Designing a minibinder against a Euzebya cyclic nucleotide-binding domain-containing protein

The site posed a mixed chemical problem. It consisted mostly of loops, in which prolines and aliphatic side chains lay among arginines and exposed backbone, so a binder had to cover nonpolar patches while accommodating charges and hydrogen-bonding groups close by.

The target was this cyclic nucleotide-binding domain-containing protein from Euzebya, possibly a single domain of it: MRDAITAPDDLRPSTCLRIGLTLDEALAPPVLPIPLDPSEVDVARRMFTIVSVTDGDRLAVPGPPSPRAFVIVSGRAVASRPGHRDLVISRGTTIGLRCMRQRRIQLRTVHALTDMQLLLIRCSAADQLDAALPRLATALDRCVDGACS

The starting minibinder was: SLPREYLEYPEFVAWLRRVFAPFRGAGLSDAELKRRVRRRLEEMRLAEEDIAWIADNAAEFQAELARRA

Predicted complex (target, then binder):
Amino acid sequence: MRDAITAPDDLRPSTCLRIGLTLDEALAPPVLPIPLDPSEVDVARRMFTIVSVTDGDRLAVPGPPSPRAFVIVSGRAVASRPGHRDLVISRGTTIGLRCMRQRRIQLRTVHALTDMQLLLIRCSAADQLDAALPRLATALDRCVDGACS
Amino acid sequence: SLPREYLEYPEFVAWLRRVFAPFRGAGLSDAELKRRVRRRLEEMRLAEEDIAWIADNAAEFQAELARRA
Repeated sequence: MRDAITAPDDLRPSTCLRIGLTLDEALAPPVLPIPLDPSEVDVARRMFTIVSVTDGDRLAVPGPPSPRAFVIVSGRAVASRPGHRDLVISRGTTIGLRCMRQRRIQLRTVHALTDMQLLLIRCSAADQLDAALPRLATALDRCVDGACS
Repeated sequence: SLPREYLEYPEFVAWLRRVFAPFRGAGLSDAELKRRVRRRLEEMRLAEEDIAWIADNAAEFQAELARRA
């Protein structure tokens, strides 16, 4: 199915199935905690990729830091820890990034409650965040993280 | 405390086995086990909050890992 075209100065026929953000659209608030200037966006494009997961997918499990971490672009997930209240998390929350960056073990299971889009970052790129994107790195360390405490 | 549910996660159990491997069969008191586990986790540069949690439950973790062996 295709909707009528709604883009500004765009001659495209339709935007009806735009169900997710492009990488560039996701590299901004409210997905990221701060706006990035153009040079920072260029760097971030090389560090993050946008991915989709389906309802029910497991995004984290208890254990050592995962080699992959996420920032939620859209959708909802639940973070569960034995003996603690579940935490519902959504856009702008990180999953496993604090664990990865701060050498924290993962103490929660995180699974998708809806279809989701996520920004994915691997440990190799995350190791370079302080040098390459220091403002973003500092801001991301303050985000709620679903996988660690 | 140590919820039994964590021991149902293979990645967590595998990691715990690596942490406790040097102390398997060593006959350490609970206090000595706690100190050695803490030192090993510090060498791995784990955050203090997590070190404390693992070390405070070290005897229980070790006993459970031995039972599963």

All structures and binding changes described here were predictions of a computational model, not experimental observations. Each design was made from the best one so far, called the baseline, and compared with it. Substitutions always refer to the binder.

Design 1. E5A and E49L removed two binder acids: Glu5, in the first helix, lay against target Pro82, and Glu49, in the fourth, formed a salt bridge with target Arg104. The pair was expected to enhance affinity, and both were carried forward. Ala5 still touched Pro82, now joined by binder Tyr9, while Leu49 leaned on Arg104 without the charge pairing. Less charge beside the proline may have helped, but neither substitution was tested alone.

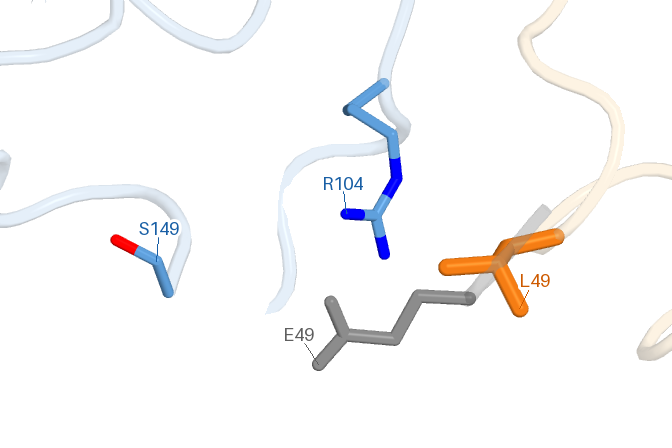
E49L near target Arg104 and Ser149, with the old side chain gray, the new one orange and target residues blue. The close-ups each come from a single predicted structure, whose polar contacts are dashed; the text counts only contacts that most of the models share.

Design 2. L2A, E11D and R45Q came together. Binder Leu2 grazed target Pro82, Glu11 paired with target Arg58 and touched Val61, and Arg45 lay against the like-charged target Arg103. The design scored level with the baseline, which was kept. Ala2 still grazed Pro82, the shorter Asp11 lost the salt bridge, and Gln45 touched Arg103 without repulsion. These effects may have been small or may have cancelled.

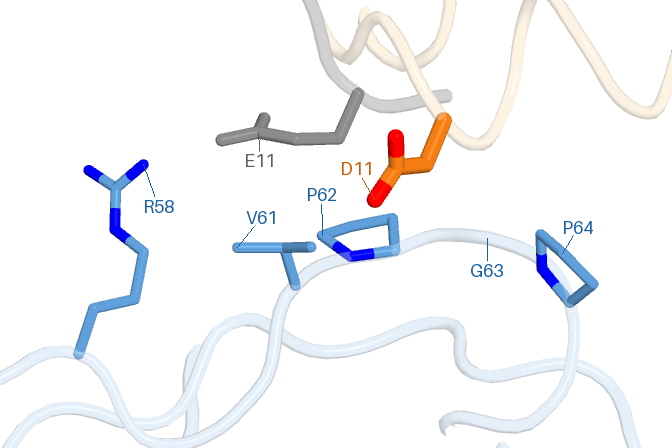
E11D beside target Arg58 and the Val61 to Pro64 loop.

Design 3. L46Y replaced a loop leucine resting on target Pro65 and Ile105. D50I replaced a fourth-helix aspartate that formed a salt bridge with target Arg104 and a hydrogen bond to the Ile105 backbone. A large reduction in affinity was expected. Tyr46 lay against Arg103 instead, and Ile50 kept only nonpolar contact with Ile105. Either the lost leucine packing or the lost polar bonds could have been responsible.

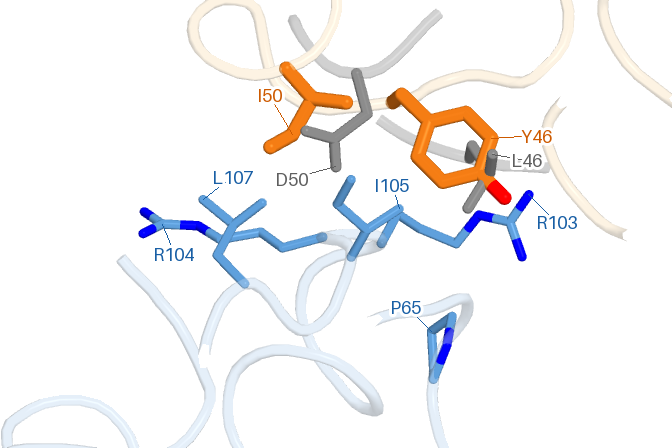
D50I and L46Y among target Pro65, Arg103, Arg104, Ile105 and Leu107.

Design 4. Y9L and L46F altered two binder loop residues, Tyr9 on target Pro62 and Pro82, and Leu46 on target Pro65 and Ile105. The result scored below the baseline. Both replacements kept those partners and Phe46 added Pro64, although binder Phe12 lost touch with target Gly63. The contacts offered little explanation, but leucine may have covered the prolines less well than a flat ring.

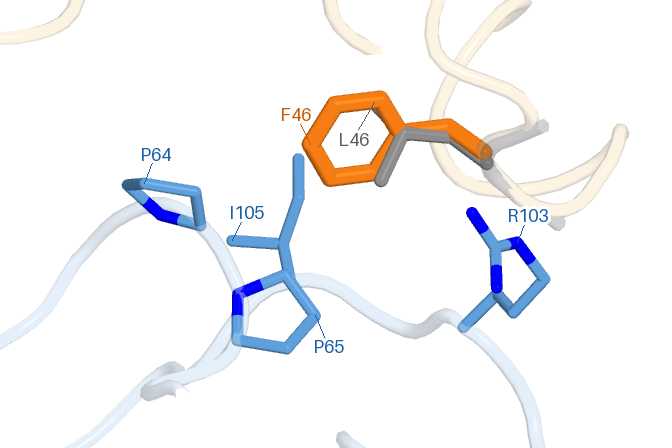
L46F with target Pro64, Pro65, Arg103 and Ile105.

Design 5. Y9M changed the same proline-facing tyrosine, and W15Y shrank a second-helix tryptophan that spanned target Pro64 and Ile105. Together they were expected to reduce affinity. Met9 retained both prolines, whereas Tyr15 touched Gly63 and Pro64 but no longer Ile105. The indole's reach between two target loops may have mattered, as may the ring at position 9.

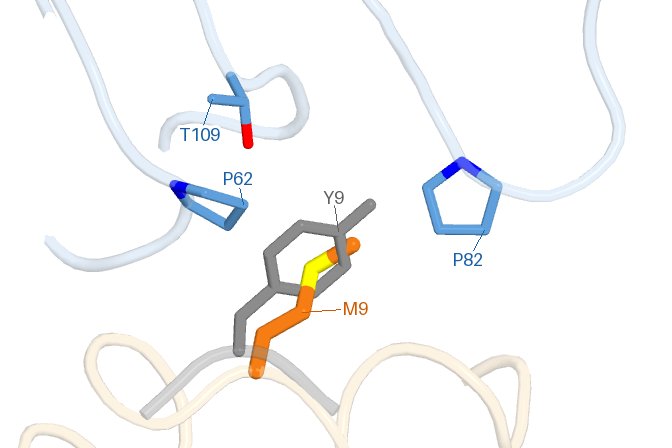
Y9M with target Pro62, Pro82 and Thr109.

Design 6. Y6N, F12Y and D50E were combined. Binder Tyr6, in the first helix, contacted target Pro62, Pro82 and Leu107 and hydrogen-bonded to Arg81 and the Leu107 backbone. Binder Phe12 covered target Pro62 and Gly63, and Asp50 held Arg104 and Ile105. This design scored far below the baseline. The model could not place it reliably, so its contacts were unknown; disturbing both ends of the interface was plausibly too much.

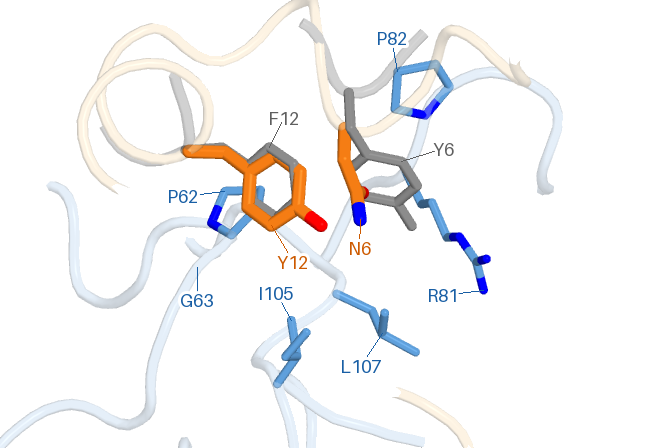
Y6N and F12Y near target Pro62, Gly63, Arg81, Pro82 and Leu107.

Design 7. E11K reversed the charge facing target Arg58 and Val61, and F12D put an acid where phenylalanine had covered target Pro62 and Gly63. Affinity was expected to drop sharply. No trustworthy binding geometry emerged. Lysine could have been repelled by Arg58, and aspartate would be costly to bury against proline, but the two effects were not separated.

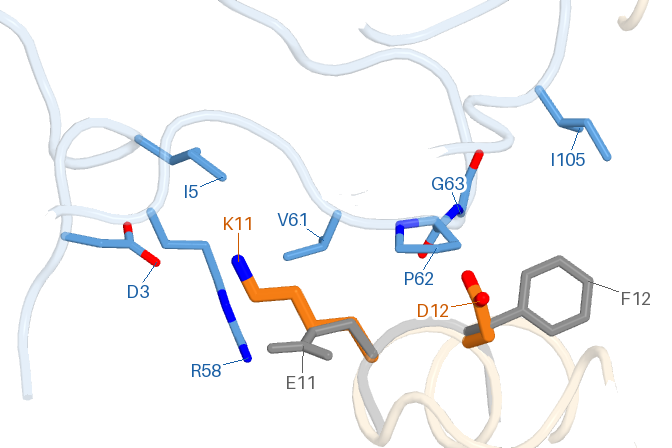
E11K and F12D laid onto the baseline's pose, near target Arg58, Val61, Pro62 and Gly63.

Design 8. R45H replaced the binder arginine beside target Arg103, and D50N neutralized the aspartate bound to target Arg104 and the Ile105 backbone. Expected affinity was essentially unchanged, and neither was adopted. His45 touched Arg103, and Asn50 lost the salt bridge but preserved the backbone hydrogen bond. That bond seemed to matter more than the charge, although relieving repulsion at position 45 could have masked a cost.

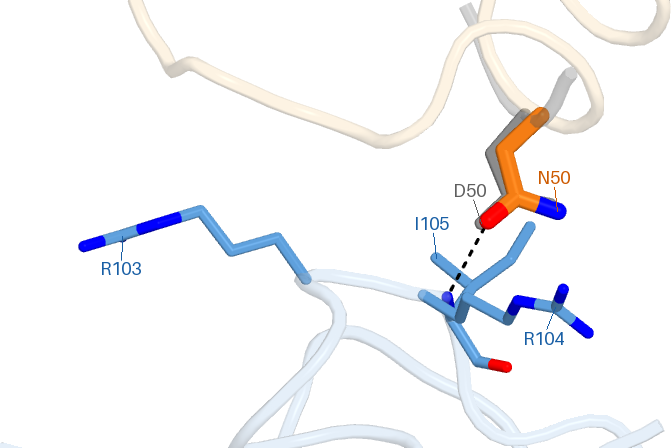
D50N with target Arg103, Arg104 and Ile105.

Design 9. E11D again shortened the acid contacting target Arg58 and Val61, this time with L46I at the leucine on target Pro65 and Ile105. The pair scored below the baseline. Asp11 only skimmed the Val61 to Pro64 loop, and Ile46 left both partners, merely brushing Arg103. Since design 2 had tolerated E11D, the earlier branching of isoleucine was the likelier cause, though it was not isolated.

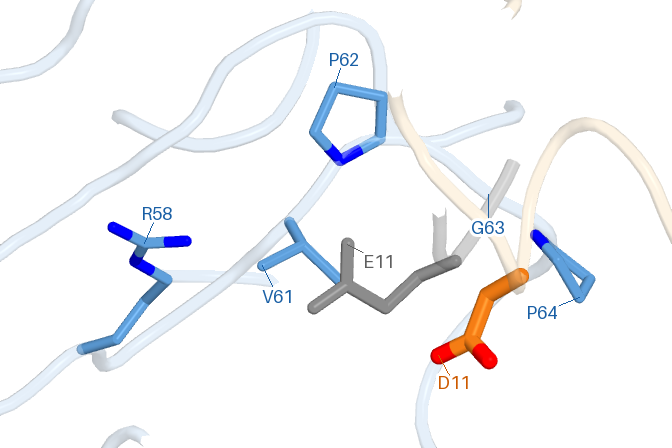
E11D with target Arg58, Val61, Pro62, Gly63 and Pro64.

Design 10. E8K reversed the charge of a first-helix glutamate that had no stable contact with the target. It scored above the baseline and was carried forward. Lys8 made only glancing contact with target Pro82, too little to explain the gain. An indirect effect on the binder's acidic first helix was possible.

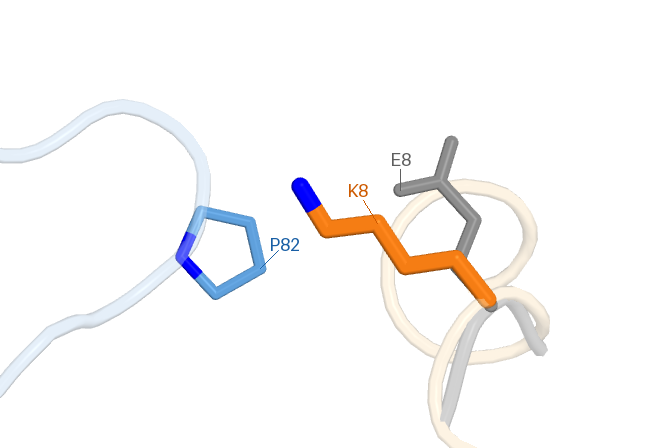
E8K near target Pro82.

Design 11. Y6F, R45G and A47E were made together. Binder Tyr6 lay among target Pro62, Pro82 and Leu107, hydrogen-bonding to the Leu107 backbone. Binder Arg45 and Ala47 used their backbones to bond to target Arg103, and Ala47 also touched Arg104. The combination was expected to reduce affinity. Phe6 kept the packing but lacked the hydroxyl for its bond, Gly45 retained its bond, and Glu47 lost its own. Binder Leu46 also left Ile105, so either region could have contributed.

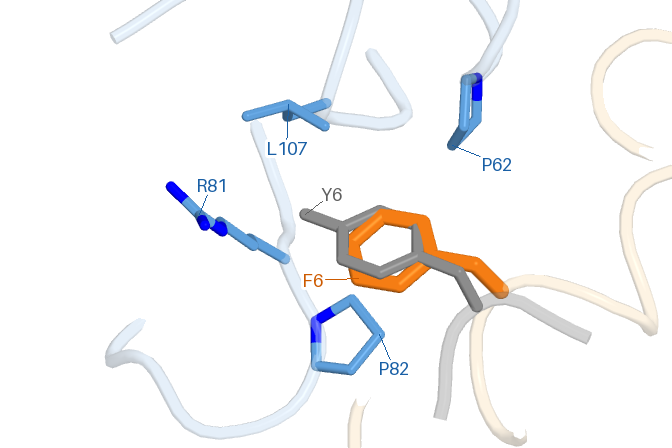
Y6F among target Pro62, Arg81, Pro82 and Leu107.

Design 12. L2G and R18Q changed binder residues with no lasting target contact, while L49E restored glutamate where leucine now scarcely reached target Arg104. The design was expected to enhance affinity and became the baseline. Gly2 and Gln18 stayed out of contact, Glu49 regained its salt bridge, and binder Trp53 settled against target Leu107. The bridge was a plausible contributor, but design 1 had improved while losing it, so its value remained uncertain.

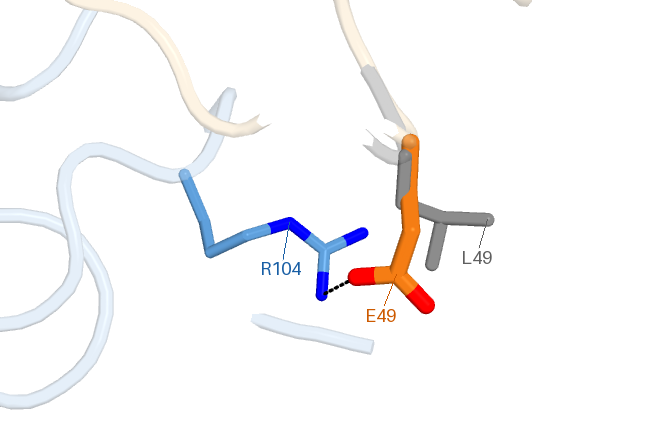
L49E facing target Arg104.

Design 13. D50E alone added one methylene to the acid bonded to target Arg104 and the Ile105 backbone. It scored far below the baseline. Glu50 still touched both residues but made neither polar bond, and binder Met44 and Leu46 lost contacts with target Arg103 and Pro65, respectively. Taken with the asparagine and isoleucine variants, this suggested a need for a short polar group fitted to the target backbone.

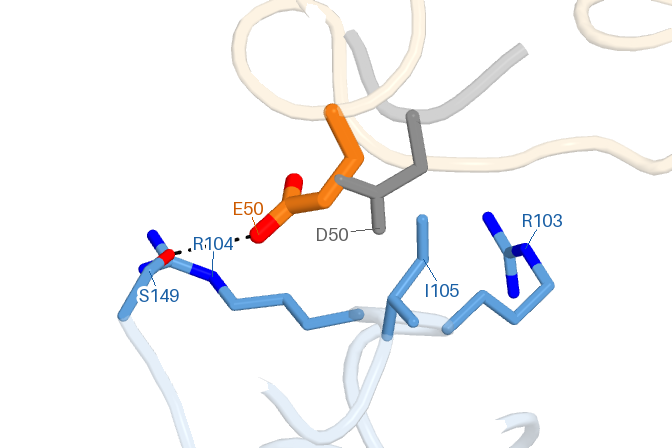
D50E with target Arg103, Arg104, Ile105 and Ser149.

Design 14. Y9H put a smaller, more polar ring in place of the tyrosine spanning target Pro62 and Pro82. The expected reduction in affinity was large. His9 reached only Pro62, and binder Trp53 lost target Leu107. Poorer proline coverage probably contributed, although the Pro82 contact had also lapsed without evident cost in designs 2 and 8.

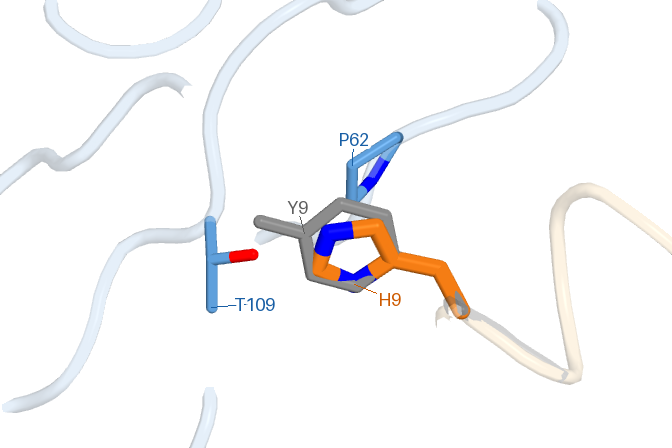
Y9H near target Pro62 and Thr109, with the old binder laid onto the new pose.

Design 15. Y9W enlarged that same ring on target Pro62 and Pro82. It too scored far below the baseline. Trp9 touched Pro62 and Thr109 but not Pro82, and binder Leu46 lost target Pro65. With smaller, aliphatic and larger replacements all appearing in poorer designs, the position seemed to favor tyrosine's particular shape.

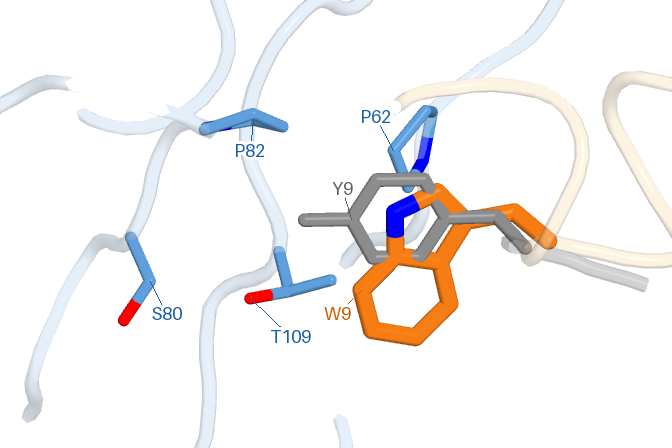
Y9W with target Pro62, Ser80, Pro82 and Thr109.

Design 16. Y6W replaced the tyrosine that hydrogen-bonded to target Arg81 and the Leu107 backbone, and E11L replaced the glutamate on target Val61. Affinity was expected to be reduced. Trp6 lay against Pro62, Arg81, Pro82 and Leu107 but made neither bond, while Leu11 stayed on Val61. As in design 11, the missing hydroxyl was a likely factor, though not an isolated one.

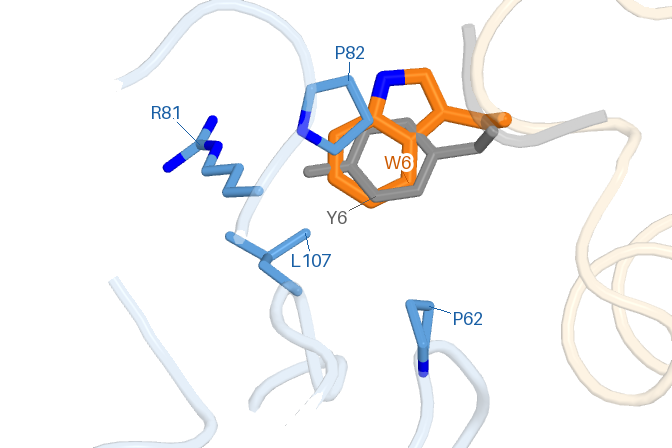
Y6W among target Pro62, Arg81, Pro82 and Leu107.

Design 17. A47I enlarged the loop alanine that touched target Arg104 and shared a backbone hydrogen bond with target Arg103. The substitution scored below the baseline. Ile47 preserved both interactions, leaving the loss unexplained by contacts. A bulky, branched side chain may have strained the binder loop.

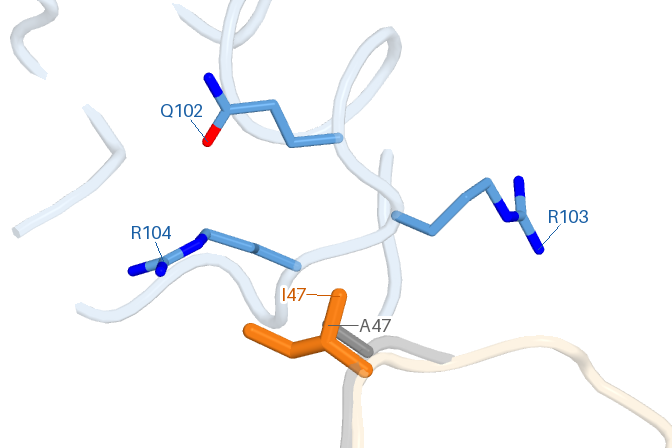
A47I beside target Gln102, Arg103 and Arg104.

Design 12 was the best overall. It carried L2G, E5A, E8K and R18Q, scored far above the starting binder and had a confidently predicted interface. Its sequence was: SGPRAYLKYPEFVAWLRQVFAPFRGAGLSDAELKRRVRRRLEEMRLAEEDIAWIADNAAEFQAELARRA

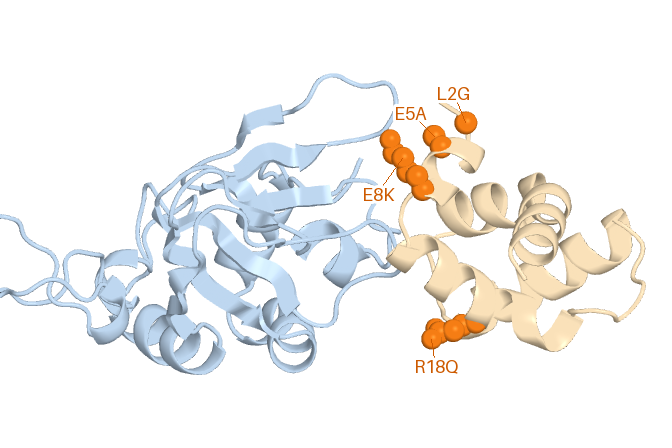
The final complex, with the target pale blue, the binder pale orange and side chains differing from the start as orange spheres.

The predictions favored keeping the original core contacts and making changes at the edges, such as alanine at binder position 5 and lysine at 8. Around target Pro62 and Pro82, they favored binder Tyr6, with its hydroxyl available to Arg81 and the Leu107 backbone, and Tyr9, with Phe12 also covering Pro62. Binder Trp15, Leu46 and Trp53 supplied nonpolar cover for target Pro64, Pro65, Ile105 and Leu107. Along target Arg103 to Ile105, the preference was for small Ala47 and a short hydrogen-bonding side chain at 50, aspartate or possibly asparagine; Glu49 was compatible but not shown to be necessary.

The clearest things to avoid were glutamate at 50, histidine or tryptophan at 9, and isoleucine at 47. On weaker evidence from combined substitutions, the predictions also disfavored removing the Tyr6 hydroxyl, placing charge at 12, shrinking Trp15 and reshaping Leu46.